Side-chain swaps in a nanobody designed against a GTP cyclohydrolase 1 type 2 homolog

A phenylalanine on a helix near the N-terminus is the most distinctive residue of the chosen site on the target, a GTP cyclohydrolase 1 type 2 homolog from Bacteroidota. An arginine sits beside it, and the site extends across a largely nonpolar strand. All structures and outcomes here are computed, so each change in binding is a prediction rather than a measurement.

Target sequence: MKIKEIVSALERFAPLPLQDGFDNAGLQIGLTDAEATGALLCLDVTEAVLDEAIALGFNLVVSHHPLIFKGYKSITGKDYVERCMLKAIKNDIVIYSAHTNLDNAEWG

Starting nanobody: EVQLVESGGGLVQAGGSLRLFCAASGFTLVNYNVAWLRQAPGKRREWVALIFSDGFIIYADSVKDRFTISRDNAKNTVSLQMNSLKPEDTAIYFCARDDPNYEVLWGQGTQVTVSS

The two are predicted to dock like this:
């Protein structure tokens, strides 16, 4: 299964809300044309979560909360978010925020 | 005519187990991605588990290690084994068939109530 197929299914079941300031769910980091080798699930993305994914050989991290919550003018490892971005990119790990709560609106 | 029917819901004490079933009629379920979702009173519907047509499985973080999704091709069903149930798992549980070319087909849901 390619990562993009997994991401597309998640998007069909948990449609991304309009991005108006405080919810940045969805694909955060990575190229999705690769075959999925495994998915690591977490509440929040941390360096420890990414280190675990690397050790397991998993190339997909699915988190409840978004890693990236603001725009960045530079990515130089100044905070934990930037360090997580760099680590994921260097190790070809895709990061997806799967907001598990759906609205009461009809699906489809 | 195609449809999905959920069963296996009920009342269970915290720490207990239930197995839900999603039965398909009018089509072969093995060819599709299948999801379980749930909706608690006053909450949004959330996905719980997803099994892909090739057998890849992903769980929501809140249920990993407690819930197991599986496919039974002989019975044309997908099941959700729910262990170590918590009051927070109380919800209506829905199964859904997913196909990238078609709209999602939903079941009507089955109630799960976990008492403390």
């Amino acid at each position: 299964m390619k990562i993009k197929e997994i991401v597309s299914a998640l998007e069909r079941f948990a449609p991304l809300p309009l991005q108006d300031g405080f919810d940045n769910a969805g694909l955060q980091i990575g190229l999705t044309d690769a075959e999925a080798t495994g998915a690591l699930l977490c509440l929040d993305v941390t360096e420890a979560v990414l280190d675990e994914a690397i050790a397991l050989g998993f190339n997909l991290v699915v988190s409840h909360h978004p890693l990236i919550f603001k725009g960045y003018k530079s990515i130089t490892g100044k905070d934990y978010v930037e360090r997580c971005m760099l680590k994921a990119i260097k190790n070809d790990i895709v990061i997806y925020s799967a907001h598990t709560n759906l609205d009461n609106a009809e699906w489809g | 005519e195609v449809q999905l029917v959920e069963s296996g819901g009920g009342l269970v004490q915290a720490g207990g187990s239930l197995r839900l079933f999603c039965a398909a009629s009018g089509f072969t379920l093995v060819n599709y991605n299948v999801a379980w979702l749930r909706q608690a009173p006053g909450k949004r519907r959330e996905w719980v588990a997803l099994i892909f047509s090739d057998g890849f499985i992903i769980y929501a973080d809140s249920v990993k290690d407690r819930f197991t999704i599986s496919r039974d091709n002989a019975k044309n069903t997908v099941s959700l084994q729910m262990n170590s149930l918590k009051p927070e798992d109380t919800a209506i549980y829905f199964c859904a068939r997913d196909d990238p070319n078609y709209e999602v087909l939903w079941g009507q849901g089955t109630q799960v109530t976990v008492s403390s």

Numbering runs sequentially along each chain and follows no antibody scheme. In the starting model, nanobody residues Ala35, Leu37, Leu50, Ala96, Asp98 and Val104 gather around that phenylalanine, target Phe13. Each variant is made from and compared with the baseline, meaning the best design so far.

With Phe52→Met, predicted affinity is essentially unchanged. The original CDR2 ring rests against target Met1, Ile6 and Ala9, and methionine reaches the same residues, while nanobody Trp47 gains a contact with target Leu41. A flexible nonpolar chain can apparently stand in for the ring, but it offers no clear advantage, and the baseline keeps Phe52.

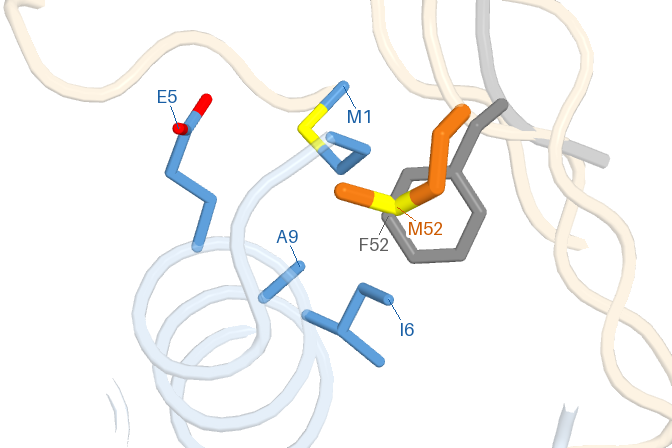
Phe52→Met, with the old side chain in gray, the new one in orange, and target Met1, Glu5, Ile6 and Ala9 in blue. Dashes in these pictures mark polar contacts in a single prediction; a bond that most other predictions lack is treated as absent in the text.

Phe52→Gly is predicted to diminish binding. Glycine has no side chain to cover target Met1, Ile6 and Ala9, and the variant cannot be placed on the target with confidence. Lost nonpolar packing is a likely cause, perhaps together with a looser CDR2 backbone.

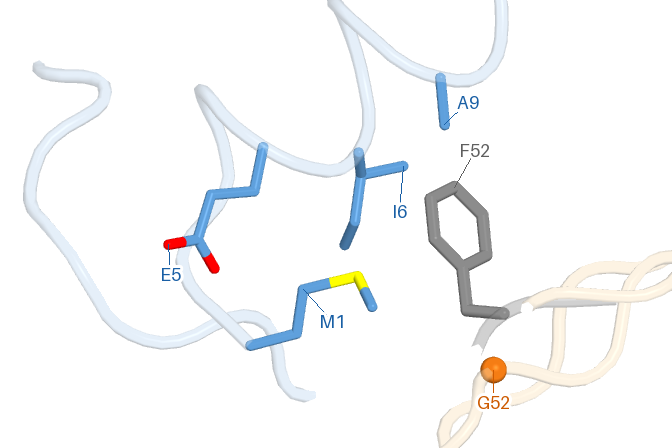
Phe52→Gly beside target Met1, Glu5, Ile6 and Ala9.

For Asn33→Lys, predicted affinity falls sharply. This CDR1 asparagine only grazes target Ala9 and Arg12, so lost contacts hardly explain the result. The variant has no reliable bound model, but a longer, positively charged side chain could crowd the helix and repel Arg12.

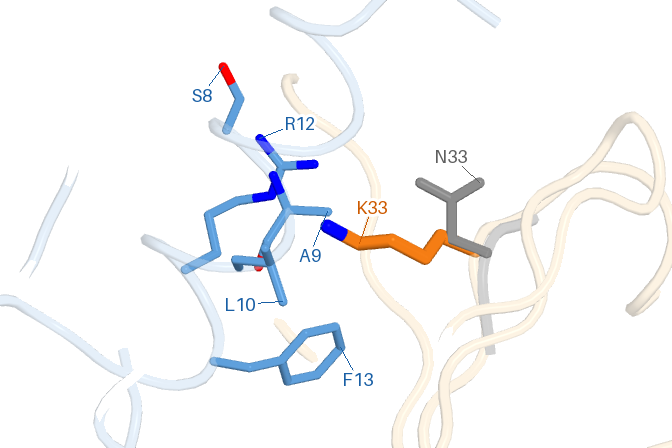
Asn33→Lys, overlaid on the baseline pose, near target Ala9, Arg12 and Phe13.

Together, Ala35→Ser and Phe56→Asp are predicted to be deleterious. In the baseline, Ala35 in CDR1 touches target Phe13, and Phe56 in CDR2 lies over target Ile6, Ala36, Gly38 and Ala39. The variant's placement is uncertain. Both swaps bring polar groups to nonpolar surfaces, where shedding water is costly, so either could be responsible.

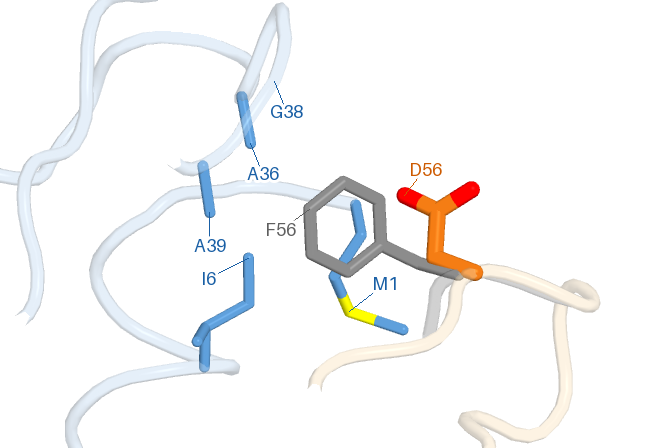
Phe56→Asp, overlaid on the baseline pose, with target Ile6, Ala36, Gly38 and Ala39.

Leu50→Asp lowers predicted affinity. The CDR2 leucine sits against target Phe13, and no well-defined complex emerges once it is replaced. A carboxylate is probably a poor neighbor for this ring, which offers nothing to balance a buried charge.

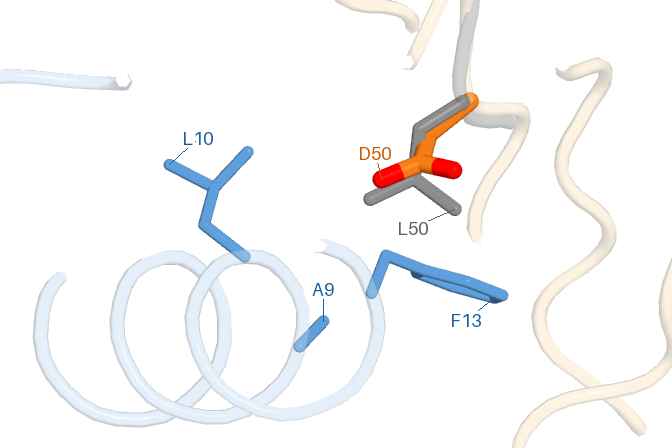
Leu50→Asp on the baseline pose, with target Ala9, Leu10 and Phe13.

When Ile58→Glu is paired with Pro100→Leu, predicted affinity is much lower. Ile58 in CDR2 contacts target Leu41 and Val62, whereas Pro100 in CDR3 just brushes target Arg12. Neither new side chain can be located reliably. Glutamate may put a charge into a hydrophobic patch, and losing proline may reshape CDR3, but the effects cannot be separated.

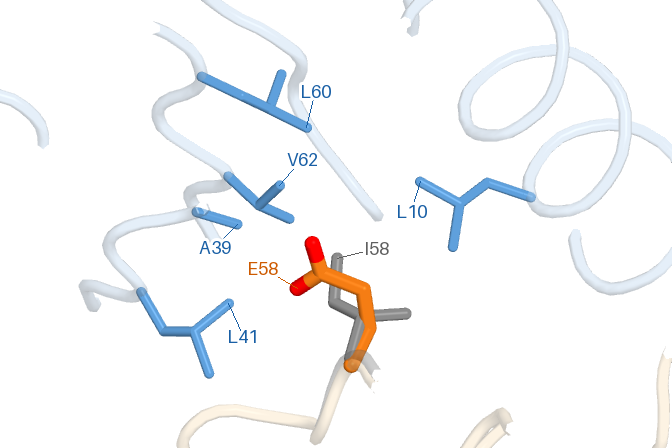
Ile58→Glu on the baseline pose, among target Leu10, Ala39, Leu41 and Val62.

The swap Asp98→Gln is predicted to diminish binding. Asp98 in CDR3 forms a salt bridge with target Arg12 and also leans on Phe13. Glutamine can still form hydrogen bonds, but it is longer and uncharged, and the variant's binding mode is unresolved. Loss of the charge pair is a plausible explanation.

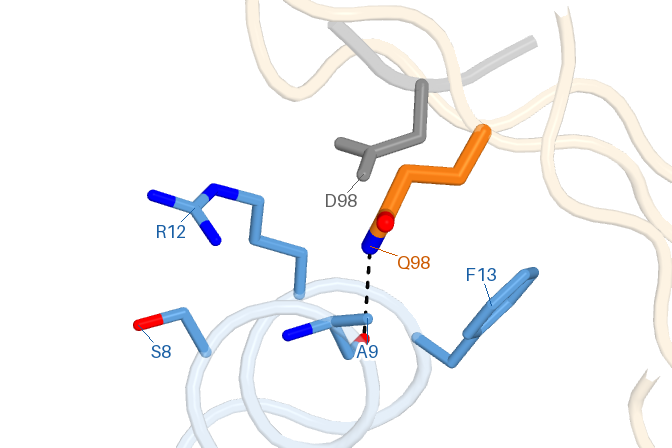
Asp98→Gln beside target Ser8, Ala9, Arg12 and Phe13.

With Phe52→Asn, predicted affinity falls steeply. The ring's packing against target Met1, Ile6 and Ala9 gives way to an uncertain arrangement. The penalty exceeds that for glycine, which suggests that a polar amide on this patch costs more than an empty space.

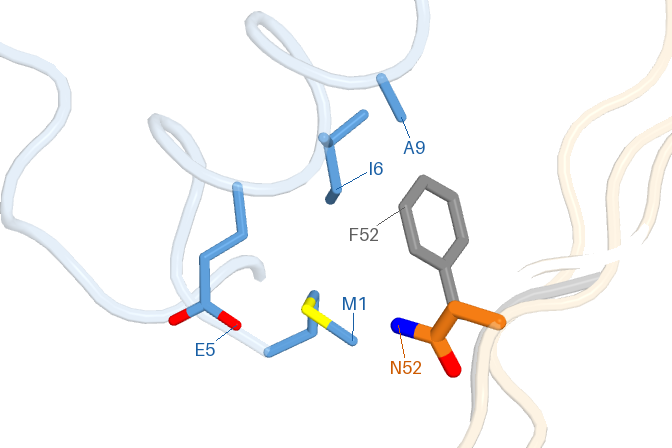
Phe52→Asn, overlaid on the baseline pose, near target Met1, Ile6 and Ala9.

Phe52→Leu is predicted to be deleterious. Although leucine is nonpolar, it yields no dependable model of contact with target Met1, Ile6 and Ala9. Since methionine is tolerated, reach and shape seem to matter too, and the shorter, branched leucine may not span the patch. The starting design remains the baseline.

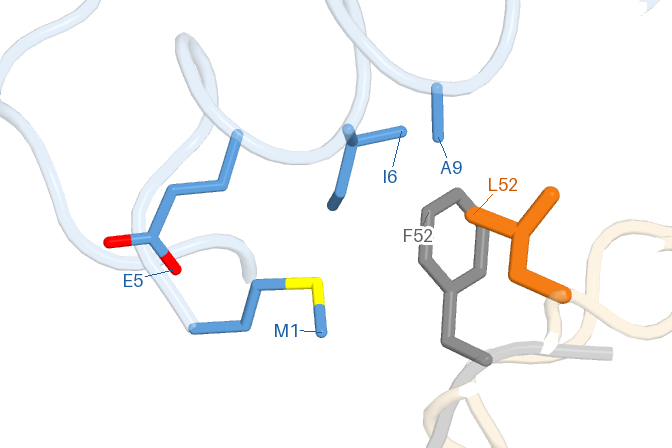
Phe52→Leu with target Met1, Glu5, Ile6 and Ala9.

For Ile57→Leu, predicted affinity rises. Neither residue at this CDR2 position keeps a steady contact with the target, but the nanobody shifts its pose. Its Trp47 gains packing against target Phe13 and Leu41, and its Tyr59 makes a backbone-to-backbone hydrogen bond with Leu41. In exchange, nanobody Leu37 leaves Phe13, and Asp54 loses its hydrogen bond to the backbone of target Met1. The benefit appears indirect, perhaps from better seating of CDR2 along the target strand. This variant becomes the baseline.

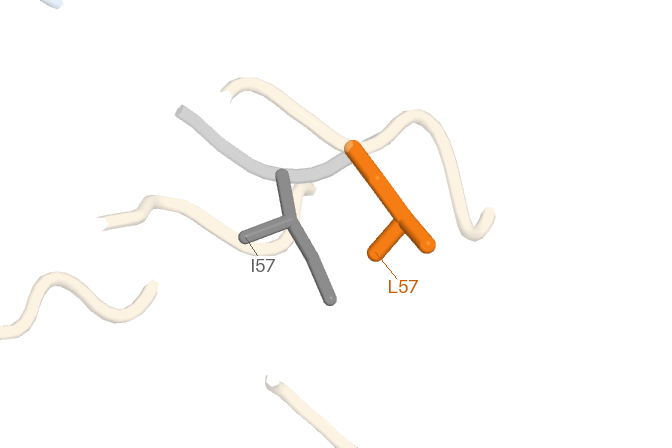
Ile57→Leu, with no target residue close enough to be drawn.

Combining Phe52→Met with Phe56→Val is predicted to boost binding. Met52 keeps target Met1 and Ile6 but gives up Ala9. Val56 touches only target Ala36, where the ring also reached Ile6 and Gly38. Meanwhile, the backbones of nanobody Leu57 and Tyr59 gain hydrogen bonds to that of target Ala39, and Asp54 recovers its bond to target Met1. Less bulk may let CDR2 pair more closely with the strand. Met52 alone is predicted to be neutral, which hints at a role for Val56, but that comparison uses an earlier baseline and does not settle the credit. Both swaps are carried forward.

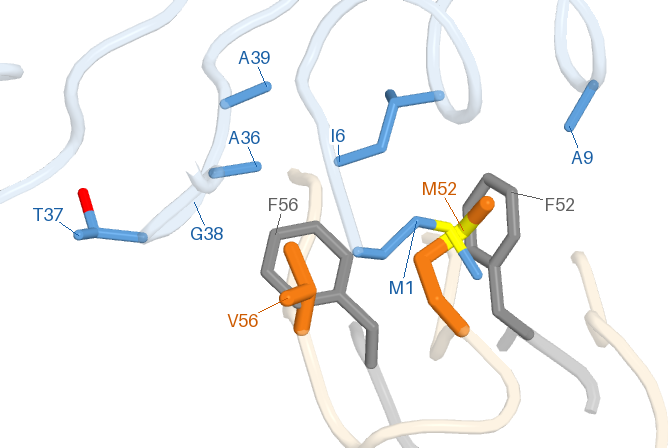
Phe52→Met and Phe56→Val, with target Met1, Ile6, Ala9, Ala36, Gly38 and Ala39.

Pro100→Leu with Val104→Pro is predicted to be strongly deleterious. In the current baseline, both CDR3 residues contact target Arg12, and Val104 also meets Phe13. The variant finds no convincing position on the target. Removing one proline and adding another changes the backbone's constraints and could distort the loop, though neither swap is tested alone.

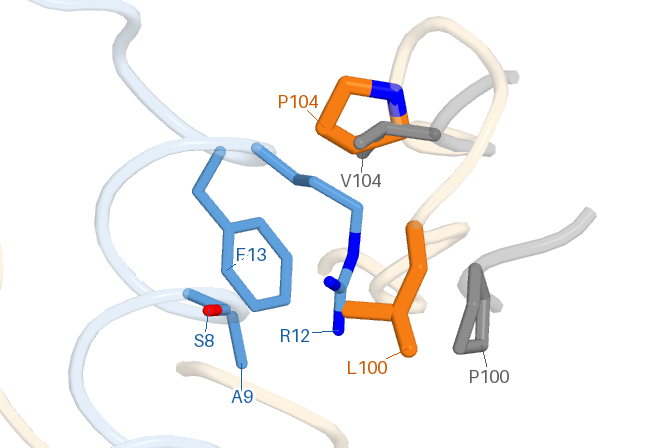
Pro100→Leu and Val104→Pro on the baseline pose, near target Arg12 and Phe13.

After Asp98→Ser, predicted affinity is far lower. Aspartate lies against target Arg12 and Phe13 and pairs with the arginine's charge, whereas the serine variant has no trustworthy bound structure. A short, neutral hydroxyl presumably cannot replace the salt bridge.

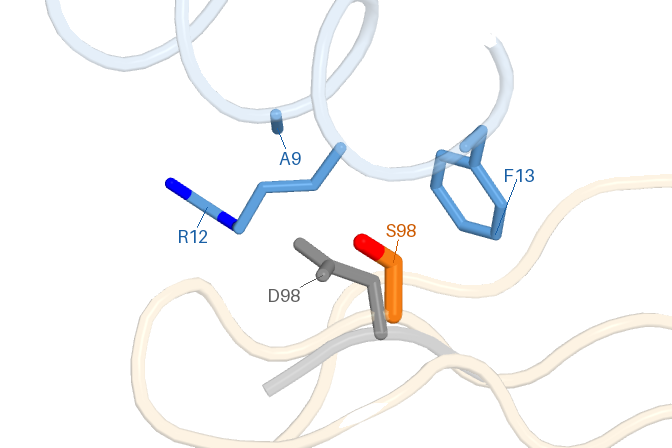
Asp98→Ser, overlaid on the baseline pose, with target Ala9, Arg12 and Phe13.

Ile58→Tyr is predicted to diminish binding greatly. The isoleucine now nestles among target Ile6, Ala39 and Leu41, flanked by the nanobody residues that hydrogen-bond to the strand. With tyrosine the complex is poorly defined. Its large, hydroxyl-tipped ring may not fit this space and could push the paired backbones apart.

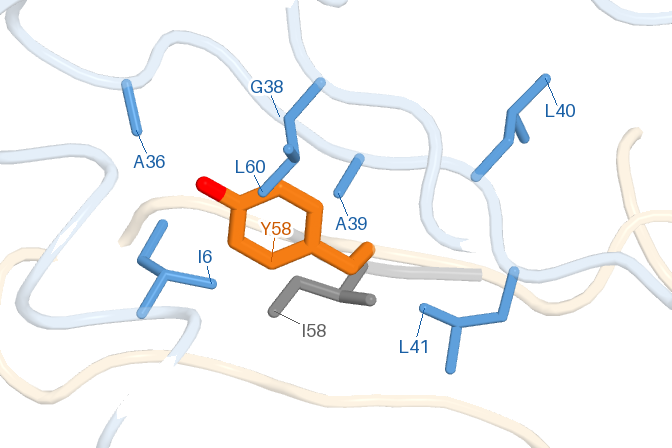
Ile58→Tyr on the baseline pose, beside target Ile6, Ala39, Leu40 and Leu41.

Tyr32→Leu is predicted to be beneficial. Neither side chain at this CDR1 position contacts the target consistently, so the contacts do not explain the gain. An effect on the loop's own conformation is possible. Leu32 joins Met52, Val56 and Leu57 in the baseline.

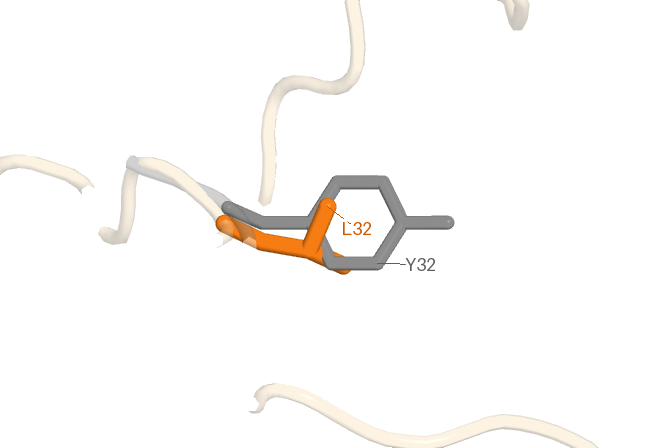
Tyr32→Leu, with no target residue near enough to appear.

With both Tyr59→Ile and Asp98→Ser, predicted affinity falls sharply. Tyr59 in CDR2 makes backbone hydrogen bonds with target Ala39 and Leu41 and rests against target Phe58, while Asp98 engages target Arg12 and Phe13. The variant's contacts cannot be assigned with confidence. Ser98 alone carries a large predicted penalty on the previous baseline and may suffice here, so the effect of Ile59 is unknown.

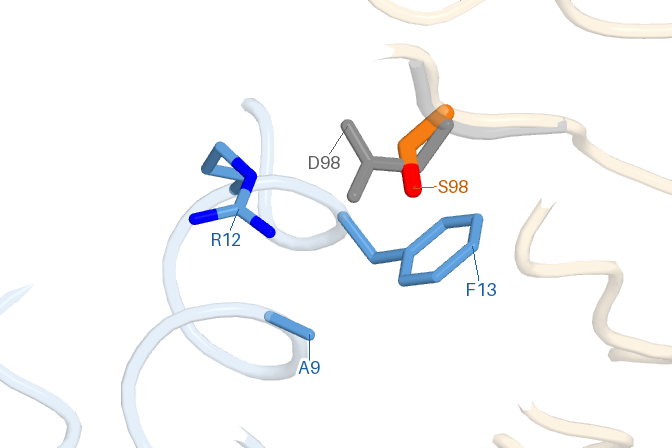
Asp98→Ser from the paired variant, laid on the baseline pose near target Ala9, Arg12 and Phe13.

For Asp98→Asn, predicted affinity is much lower. Asparagine still lies against target Arg12 and Phe13, and it forms hydrogen bonds with Arg12 and the backbone of Ala9, but the salt bridge is gone. Because size and packing are largely preserved, the comparison points to the negative charge as the important feature. Asp98 is retained.

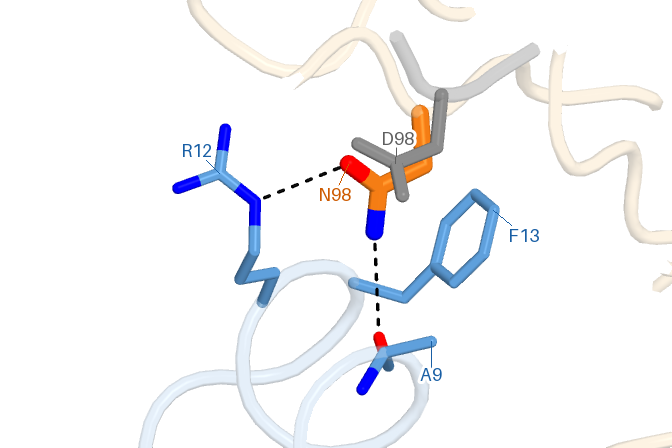
Asp98→Asn beside target Ala9, Arg12 and Phe13.

The best design overall carries Tyr32→Leu, Phe52→Met, Phe56→Val and Ile57→Leu. Its predicted affinity is far higher than that of the starting nanobody, and its interface is modelled with confidence.

Final nanobody: EVQLVESGGGLVQAGGSLRLFCAASGFTLVNLNVAWLRQAPGKRREWVALIMSDGVLIYADSVKDRFTISRDNAKNTVSLQMNSLKPEDTAIYFCARDDPNYEVLWGQGTQVTVSS

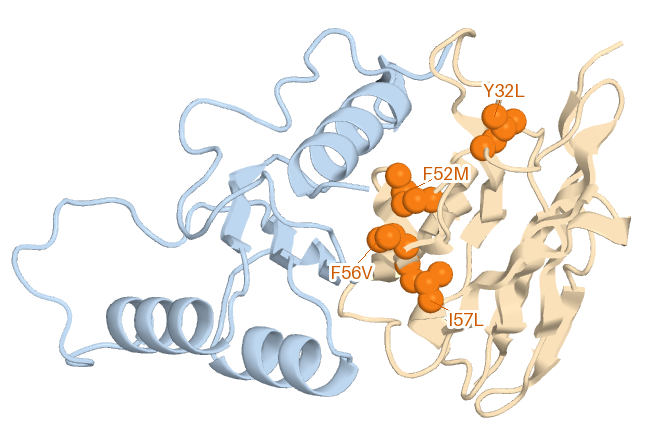
The final complex, with the target in pale blue, the nanobody in pale orange, and side chains that differ from the start as orange spheres.

Against this target, the predictions favor a binder that encloses Phe13 in mostly nonpolar side chains and offers Arg12 a negative charge. Nanobody Asn33, Ala35, Trp47, Leu50, Ala96 and Val104 line the ring, and Asp98 supplies a salt bridge that glutamine, serine and asparagine do not replace. At the periphery, framework Leu37, Arg45 and Trp106 meet target Trp107, and nanobody Lys64 pairs with target Glu52, although no swap tests these contacts.

The predictions also favor a CDR2 whose backbone pairs with target Ala39 and Leu41, through nanobody positions 57 and 59 and the nearby framework position 61. The preferred side chains are methionine or phenylalanine at 52, valine at 56 when combined with Met52, leucine at 57 and isoleucine at 58. Leucine is also preferred at 32, without steady target contact. The swaps to avoid, as predicted, are lysine at 33, aspartate at 50, short or polar residues at 52, tyrosine at 58 and loss of the charge at 98. Polar residues at 35 and 56, glutamate at 58 and proline changes in CDR3 also look unfavorable, but that evidence comes only from paired swaps.